A tryptophan on one of the target's strands offers its broad indole ring to a site built from strands and loops. The target is the bulb-type lectin domain of S-locus-specific glycoprotein BS29-2 from Brassica oleracea var. alboglabra, and the binder is a nanobody.

Target sequence: TLSSIESLKISNSRTLVSPGNVLELGFFRTPSSSRWYLGMWYKKLSERTYVWVANRDNPLSCSIGTLKISNMNLVLLDHSNKSLWSTNHTRGNERSPVVAELLANGNFVLRDSNKNDRSGFLW

Starting nanobody: QLQLVESGGGLVQAGGSMRLSCAASGSVNSIVVGWHRQAPGKQRELVAAIINGKPYYDDSVKGRFTISRDNTKNTVYLQMNSLKVEDTAVYYCARRLSPERPLFYWGQGTQVTVSS

Modelled complex:
């Protein structure tokens, strides 16, 4: 999980991994460019093939990027703190703590950290 | 709401063959389709997937299993040959429809049991 006080950064190479080591979510760079993306792939496949890309149309132009929770939404920030991608939901109680989680079924969700079922899903 | 229904499972002797089918309840475009399995007491694991039209396989099944799809029938298949006792599991199909959300839809599962 990714809590509201944590972040994924290109610089720390941190990823989220689903239970059972099936799916992995993190930053990647295309081999032929300096463009960076946030995406998801099957962890065990020898040929890495992306099943989701958050900022497909808005690549990071350099190796500085941050995924974090801001105002109950996931936001992907570039080197200038410009948002390149966000969940942009309006659900939930602004006082409830929020976590991002890569579930065993492969779904990447935002949820109320106090609710462990579908009733807590915000995105 | 999309429903996925697996069929074709059952009991088979080791060395045998079986074909699983996964039908979708409506006409949908799926950018990822796949088969996963869960053996008793273990986590669900990937078996095979078609991602952007290309098939990929877990090493444990490569050369024995073949994933395919028929878009006119909205159906995904898994042909399983040279079955081993280790292939015993509940097999689930999964689909991802939208590039905007990392969200998978899952079927109910079909039991495959391989006896020695």
């Amino acid at each position: 999980t990714l809590s509201s006080i944590e972040s994924l950064k290109i610089s720390n190479s941190r990823t989220l991994v689903s239970p059972g080591n099936v799916l992995e979510l993190g930053f990647f760079r295309t081999p032929s460019s300096s463009r960076w993306y946030l995406g998801m792939w099957y962890k065990k496949l020898s040929e890495r093939t992306y099943v989701w890309v958050a900022n497909r149309d808005n690549p990071l132009s350099c190796s500085i990027g941050t995924l974090k929770i801001s105002n109950m939404n996931l936001v992907l920030l570039d080197h200038s703190n410009k948002s390149l991608w966000s969940t942009n939901h309006t659900r939930g109680n602004e006082r409830s703590p929020v976590v991002a989680e890569l579930l065993a079924n492969g779904n990447f969700v935002l949820r109320d950290s106090n609710k462990n079922d579908r009733s807590g899903f915000l995105w | 709401q999309l429903q996925l229904v697996e069929s074709g499972g059952g009991l088979v002797q080791a060395g045998g063959s079986m074909r699983l089918s996964c039908a979708a309840s409506g006409s949908v475009n799926s950018i990822v389709v796949g088969w996963h399995r869960q053996a008793p007491g273990k986590q669900r694991e990937l078996v095979a997937a078609i991602i952007n039209g290309k098939p990929y396989y877990d090493d444990s099944v490569k050369g024995r299993f073949t994933i395919s799809r028929d878009n006119t029938k909205n159906t995904v298949y898994l042909q399983m040959n040279s079955l081993k006792v280790e292939d015993t599991a509940v097999y689930y199909c999964a689909r991802r429809l939208s590039p905007e959300r990392p969200l998978f839809y899952w079927g109910q599962g079909t039991q495959v049991t391989v006896s020695s």

All structures and binding outcomes here are predictions, with no experimental measurements behind them. Numbering runs sequentially along each chain and follows no antibody scheme. Each design makes one substitution in the current lead, the best nanobody so far.

## Design 1: Tyr56 to Asn

Q: Binder Tyr56, in CDR2, lies against target Leu45, Glu47 and Thr49 and hydrogen-bonds to Thr49. What happens with the smaller Asn?

A: The two are about level by the score, so Tyr stays. Asn keeps the Leu45 contact and the Thr49 bond, suggesting that the ring adds little.

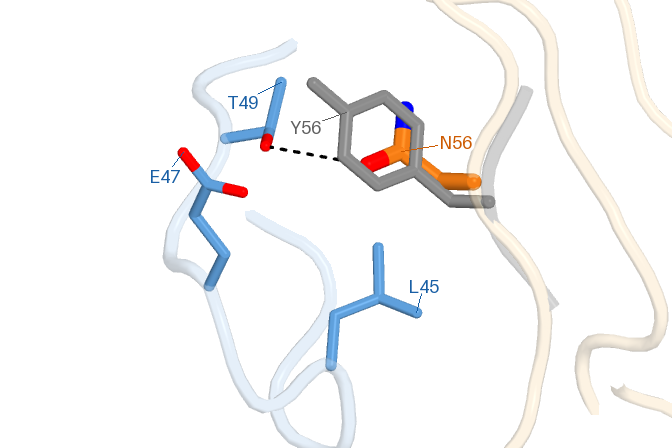
Tyr56 (gray) to Asn (orange), with target Leu45, Glu47 and Thr49 in blue. Here and below, any dashes link polar atoms that lie close in one sampled model; the text goes by what most predictions agree on, which may be fewer bonds.

## Design 2: Arg101 to Gln

Q: In CDR3, Arg101 rests on target Trp123. How does neutral Gln compare?

A: It is predicted to impair binding. Gln only grazes target Trp52 and Trp123, and binder Arg96 loses its contact with Trp52. A new salt bridge elsewhere apparently cannot repay the lost packing.

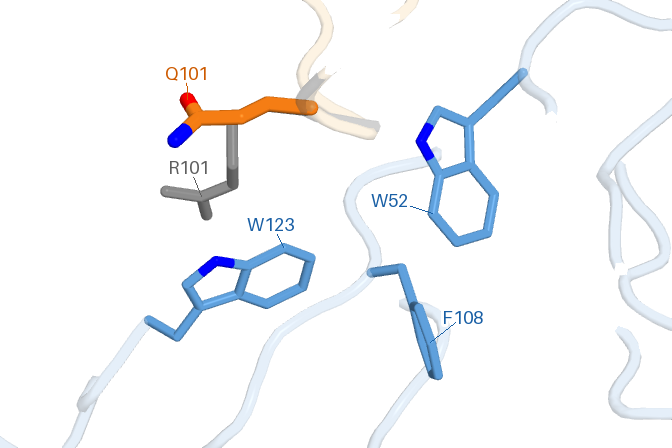
Arg101 to Gln, with target Trp52, Phe108 and Trp123.

## Design 3: Phe104 to His

Q: Phe104 of CDR3 covers target Gly106, and its backbone hydrogen-bonds to target Asn107. What does the more polar ring of His do?

A: This substitution is expected to hurt. His cannot be placed reliably in the model, so the contacts offer no explanation.

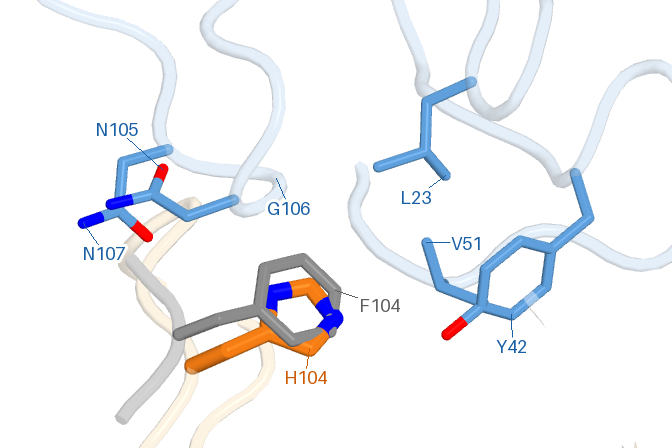
Phe104 to His, with target Leu23, Asn105, Gly106 and Asn107.

## Design 4: Arg101 to Trp

Q: Suppose binder Arg101, lying on target Trp123, becomes Trp itself. What follows?

A: The design is inferior by the score. The Trp123 contact survives and binder Glu100 gains a backbone bond to target Trp52, but binder Arg96 again leaves Trp52. The bulky ring may shift the loop.

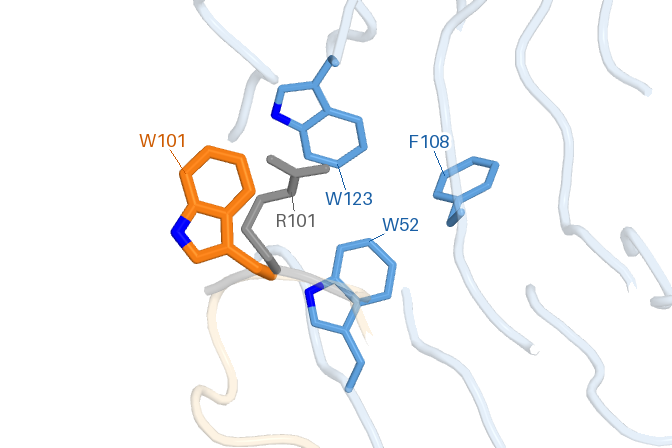
Arg101 to Trp, with target Trp52, Phe108 and Trp123.

## Design 5: Val28 to Leu

Q: Val28, in CDR1, has no lasting contact with the target. Does lengthening it to Leu matter?

A: Predicted binding is essentially unchanged, and Val stays. A few contacts shift elsewhere, but Leu also fails to settle on the target, which probably explains the tie.

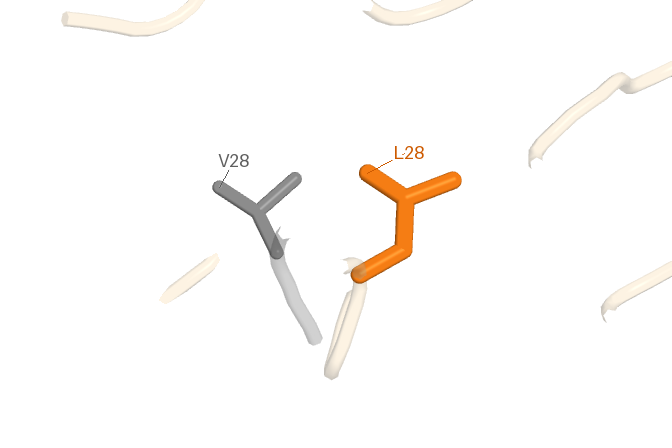
Val28 to Leu, with no target residue near enough to draw.

## Design 6: Leu103 to Arg

Q: Leu103 of CDR3 leans on target Asn107. What if it becomes a charged Arg?

A: Arg is predicted to improve binding and enters the current lead. It touches the same residue, so the contacts leave the gain unexplained. A polar tip may simply suit the surroundings of an amide better.

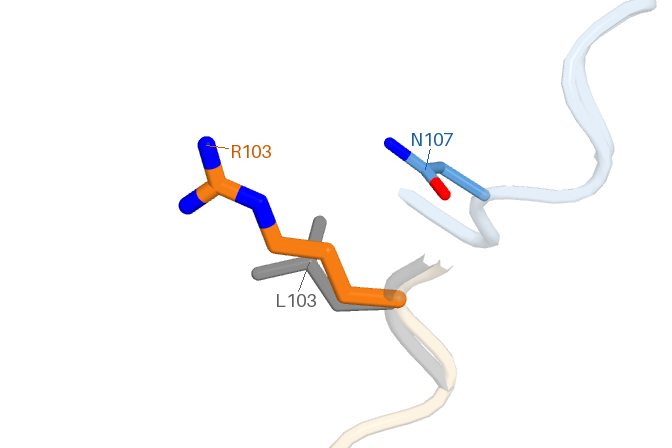
Leu103 to Arg, with target Asn107.

## Design 7: Arg101 to Pro

Q: Binder Arg101 meets target Trp123 with a long, flexible chain. How does the compact ring of Pro fare?

A: Pro is superior by the score and is carried forward. It keeps the Trp123 contact, while binder Pro102 gains target Met40 and binder Glu100 reaches target Trp85. Unlike Gln or Trp, Pro restricts the backbone, perhaps holding the loop in a fitting shape.

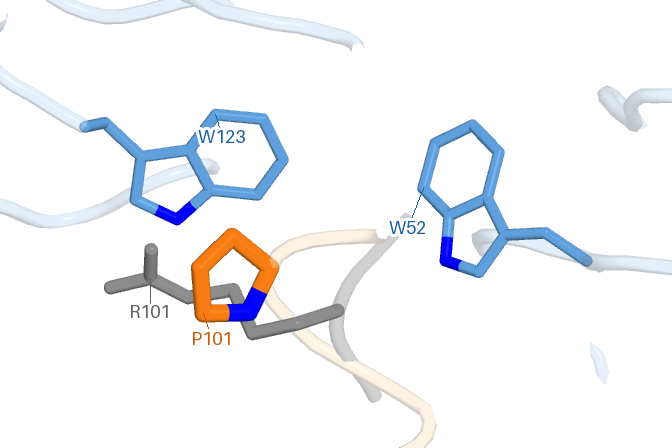
Arg101 to Pro, with target Trp52 and Trp123.

## Design 8: Val32 to Tyr

Q: Val32, in CDR1, touches target Val51. What comes of a much larger Tyr?

A: It is expected to hurt. Tyr keeps Val51 and adds packing and a hydrogen bond with target Tyr42. However, binder Ile51, Arg96 and Pro102 lose their packing with target Val51, Trp52 and Met40 respectively, which suggests crowding.

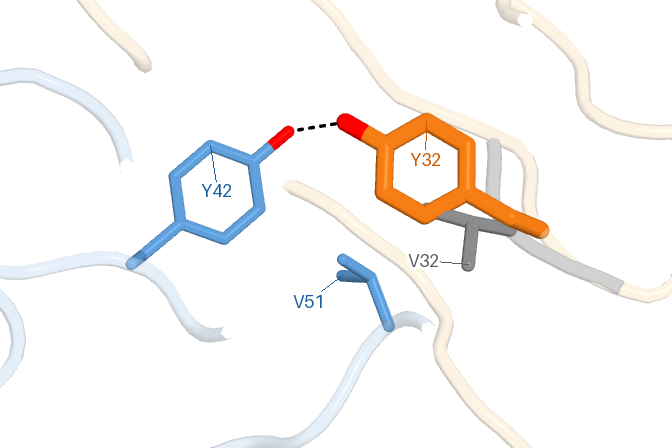
Val32 to Tyr, with target Tyr42 and Val51.

## Design 9: Glu100 to Gly

Q: Glu100 of CDR3 now lies against target Trp85 and hydrogen-bonds to it. What if Gly removes the side chain?

A: The substitution is expected to help slightly and joins the current lead. Gly merely brushes target Trp52, and binder Pro99 loses its backbone bond to that residue. The contacts do not explain the gain, though Gly might relieve strain between the flanking prolines.

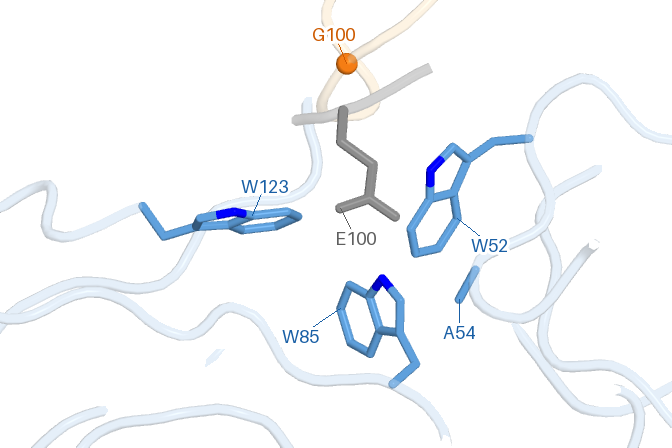
Glu100 to Gly, with target Trp52, Ala54, Trp85 and Trp123.

## Design 10: Val32 to Tyr

Q: With Gly100 in place, binder Val32 still touches target Val51. How does Tyr do in this setting?

A: It is far inferior by the score. Tyr again bonds to target Tyr42, but binder Ile51 leaves target Thr49, and binder Arg96 moves its bond from the backbone of target Val51 to that of Gly106. The ring seems to displace its neighbours.

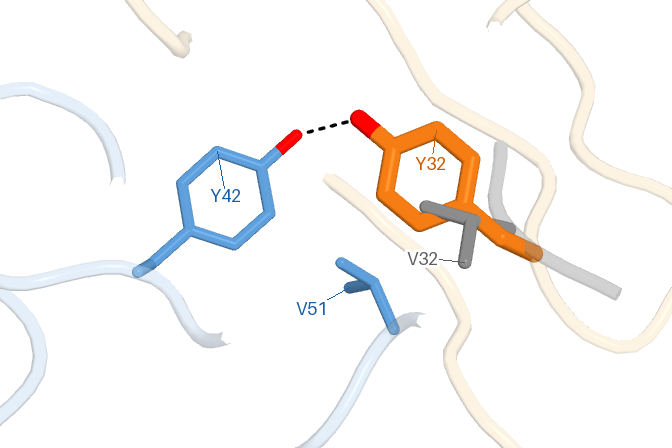
Val32 to Tyr, beside target Tyr42 and Val51.

## Design 11: Phe104 to His

Q: Binder Phe104 now contacts target Leu23 as well as Gly106 and Asn107. What does His do in the revised loop?

A: His is predicted to impair binding. It adds hydrogen bonds to target Tyr42 and the Asn105 backbone but gives up Leu23 and Gly106. Nonpolar packing appears to be worth more here.

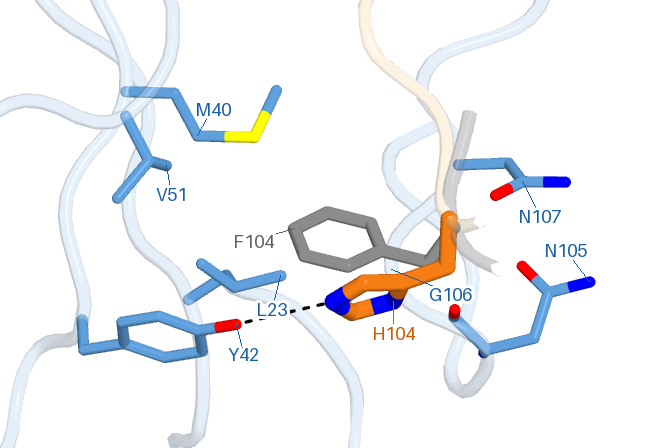
Phe104 to His, with target Leu23, Tyr42, Asn105 and Gly106.

## Design 12: Phe104 to Leu

Q: What about nonpolar Leu in place of binder Phe104, against target Leu23 and Gly106?

A: Leu is expected to hurt greatly. The backbone bond to target Asn107 remains, but both packing contacts vanish, and binder Pro101 parts from target Trp123. Hydrophobicity alone seems insufficient without the reach and flat face of Phe.

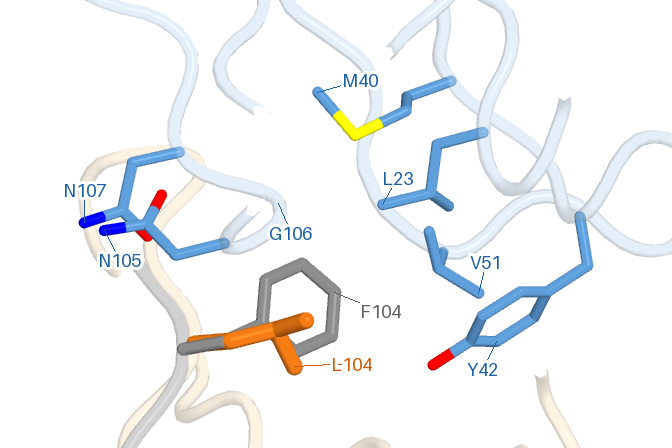
Phe104 to Leu, with target Leu23, Gly106 and Asn107.

## Design 13: Tyr56 to Asn

Q: Binder Tyr56 still spans target Leu45, Glu47 and Thr49. How does Asn compare now that CDR3 has changed?

A: It is slightly superior by the score and is kept. As before, Asn holds the Leu45 contact and the Thr49 bond, which may be all this position needs. The contacts do not show why the earlier tie becomes a small gain.

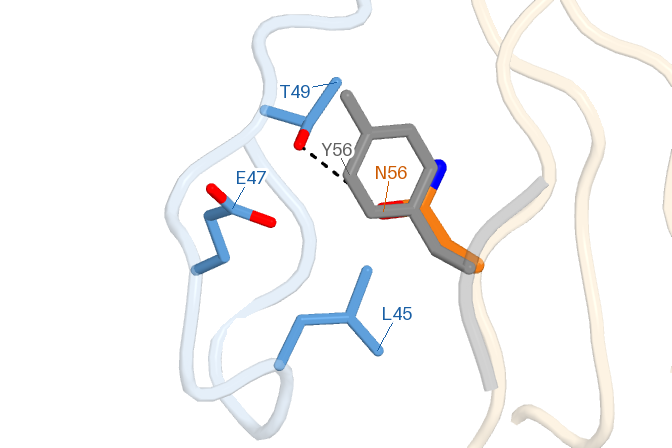
Tyr56 to Asn, with target Leu45, Glu47 and Thr49.

## Design 14: Val32 to Tyr

Q: With the smaller Asn56 in CDR2, what happens when binder Val32, on target Val51, becomes Tyr?

A: Tyr is predicted to impair binding severely. It bonds to target Tyr42, but neither it nor binder Ile51 now rests on target Val51, and binder Pro102 loses target Met40. Excess bulk is again the likely cause.

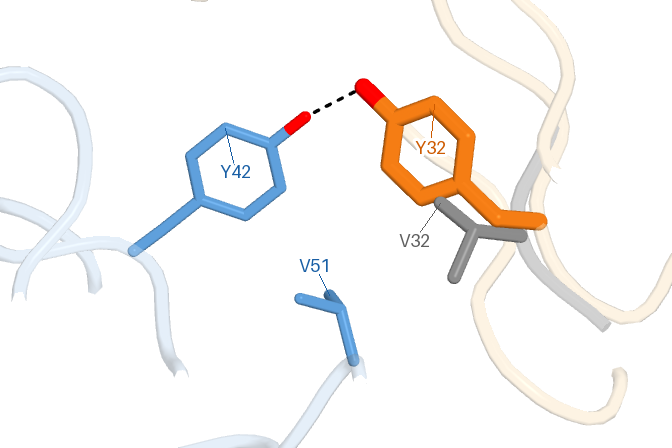
Val32 to Tyr, near target Tyr42 and Val51.

## Design 15: Phe104 to Asn

Q: Binder Phe104 sets its ring against target Leu23 and Gly106. What does the small amide of Asn bring?

A: The result is inferior by the score. Asn bonds to the backbone of target Asn105 and keeps the Asn107 bond. Like His and Leu, it loses the ring's packing, probably their shared weakness.

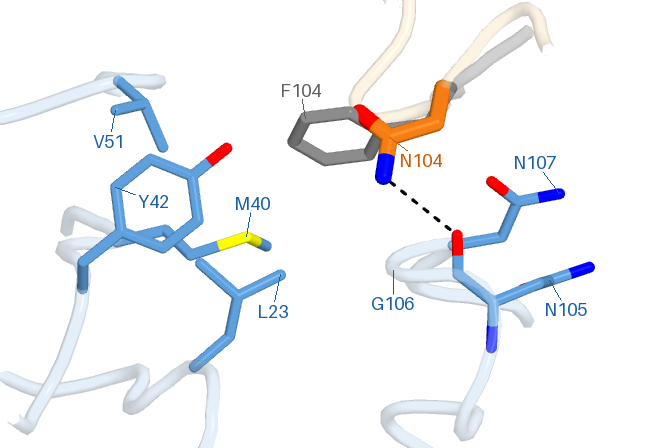
Phe104 to Asn, with target Leu23, Asn105, Gly106 and Asn107.

## Design 16: Pro102 to Met

Q: Pro102 of CDR3 sits among target Met40, Trp52, Phe108 and Trp123, bonding backbone to backbone with Phe108. How does flexible, nonpolar Met fare?

A: It is expected to hurt badly. Met loses only Trp123 among these contacts, so the large penalty may also reflect the loss of proline's rigidity.

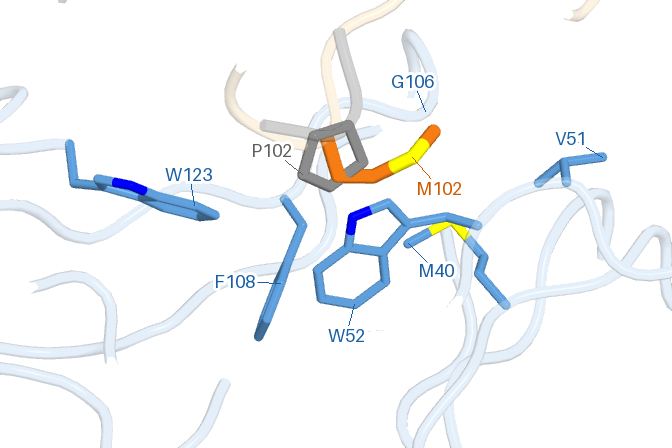
Pro102 to Met, with target Met40, Trp52, Phe108 and Trp123.

## Design 17: Ala49 to Met

Q: Ala49, in CDR2, only just reaches target Tyr42. What does the longer Met do?

A: Met is predicted to impair binding. It does settle against Tyr42, but binder Pro102 loses target Met40. Added bulk here may nudge CDR3 out of place.

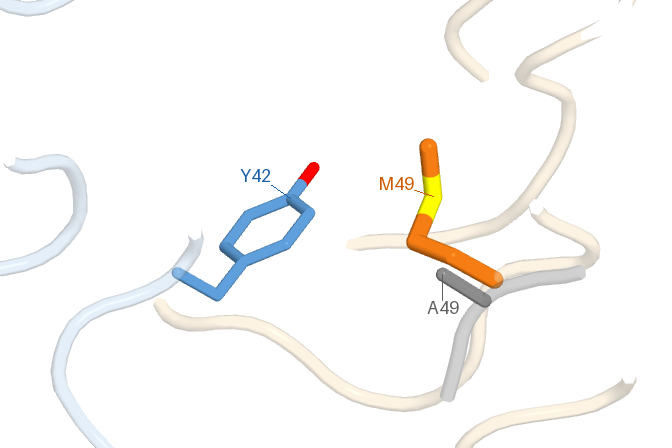
Ala49 to Met, with target Tyr42.

## Design 18: Pro102 to Tyr

Q: Binder Pro102 touches target Met40 and the aromatic Trp52, Phe108 and Trp123. What if it becomes an aromatic Tyr?

A: The design is far inferior by the score. Tyr reaches target Trp85 but loses Met40 and the backbone bond to Phe108, while binder Pro101 and Phe104 also shed contacts. The ring is probably too large to let the loop sit close.

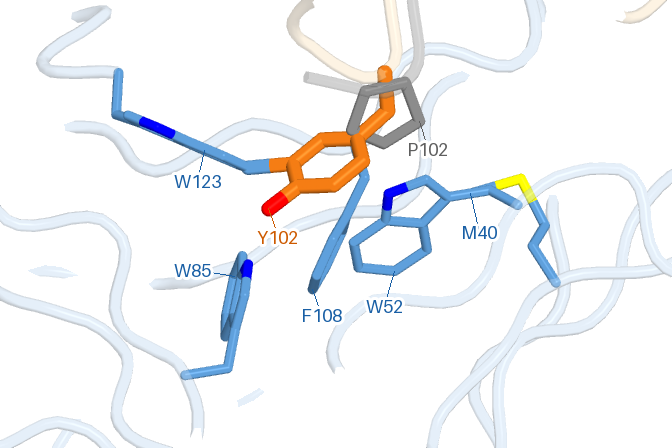
Pro102 to Tyr, with target Met40, Trp52, Trp85, Phe108 and Trp123.

## What the target wants

The best design carries Tyr56 to Asn, Glu100 to Gly, Arg101 to Pro and Leu103 to Arg. It is far superior to the start by the score, and its interface is modelled with confidence.

Final nanobody: QLQLVESGGGLVQAGGSMRLSCAASGSVNSIVVGWHRQAPGKQRELVAAIINGKPNYDDSVKGRFTISRDNTKNTVYLQMNSLKVEDTAVYYCARRLSPGPPRFYWGQGTQVTVSS

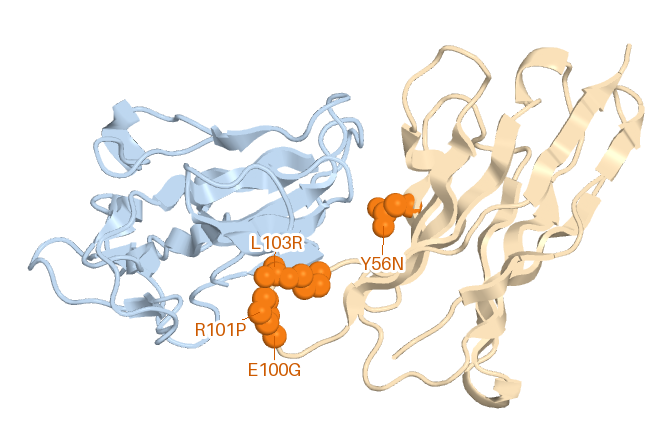
The final complex, with the target pale blue, the binder pale orange and the substituted side chains as orange spheres.

The predictions favor an interface anchored by CDR3. Binder Pro102 fits among target Met40, Trp52, Phe108 and Trp123, and binder Phe104 covers target Leu23 and Gly106; no replacement tried matches either. Around them, the binder does best with a rigid Pro101, with Gly100 by a slight margin, and with a long, polar Arg103, which in the final model bonds to the backbones of target Phe108 and Trp123. Binder Arg96 and Trp106, never varied, bond to the backbones of target Val51 and Asn105 respectively.

Opposite target Tyr42 and Val51, the predictions favor small side chains, as in binder Val32 and Ala49, while a modest polar Asn56 is enough to bond to target Thr49. They argue against adding bulk at binder positions 32, 49 and 102, and against trading established packing for extra hydrogen bonds.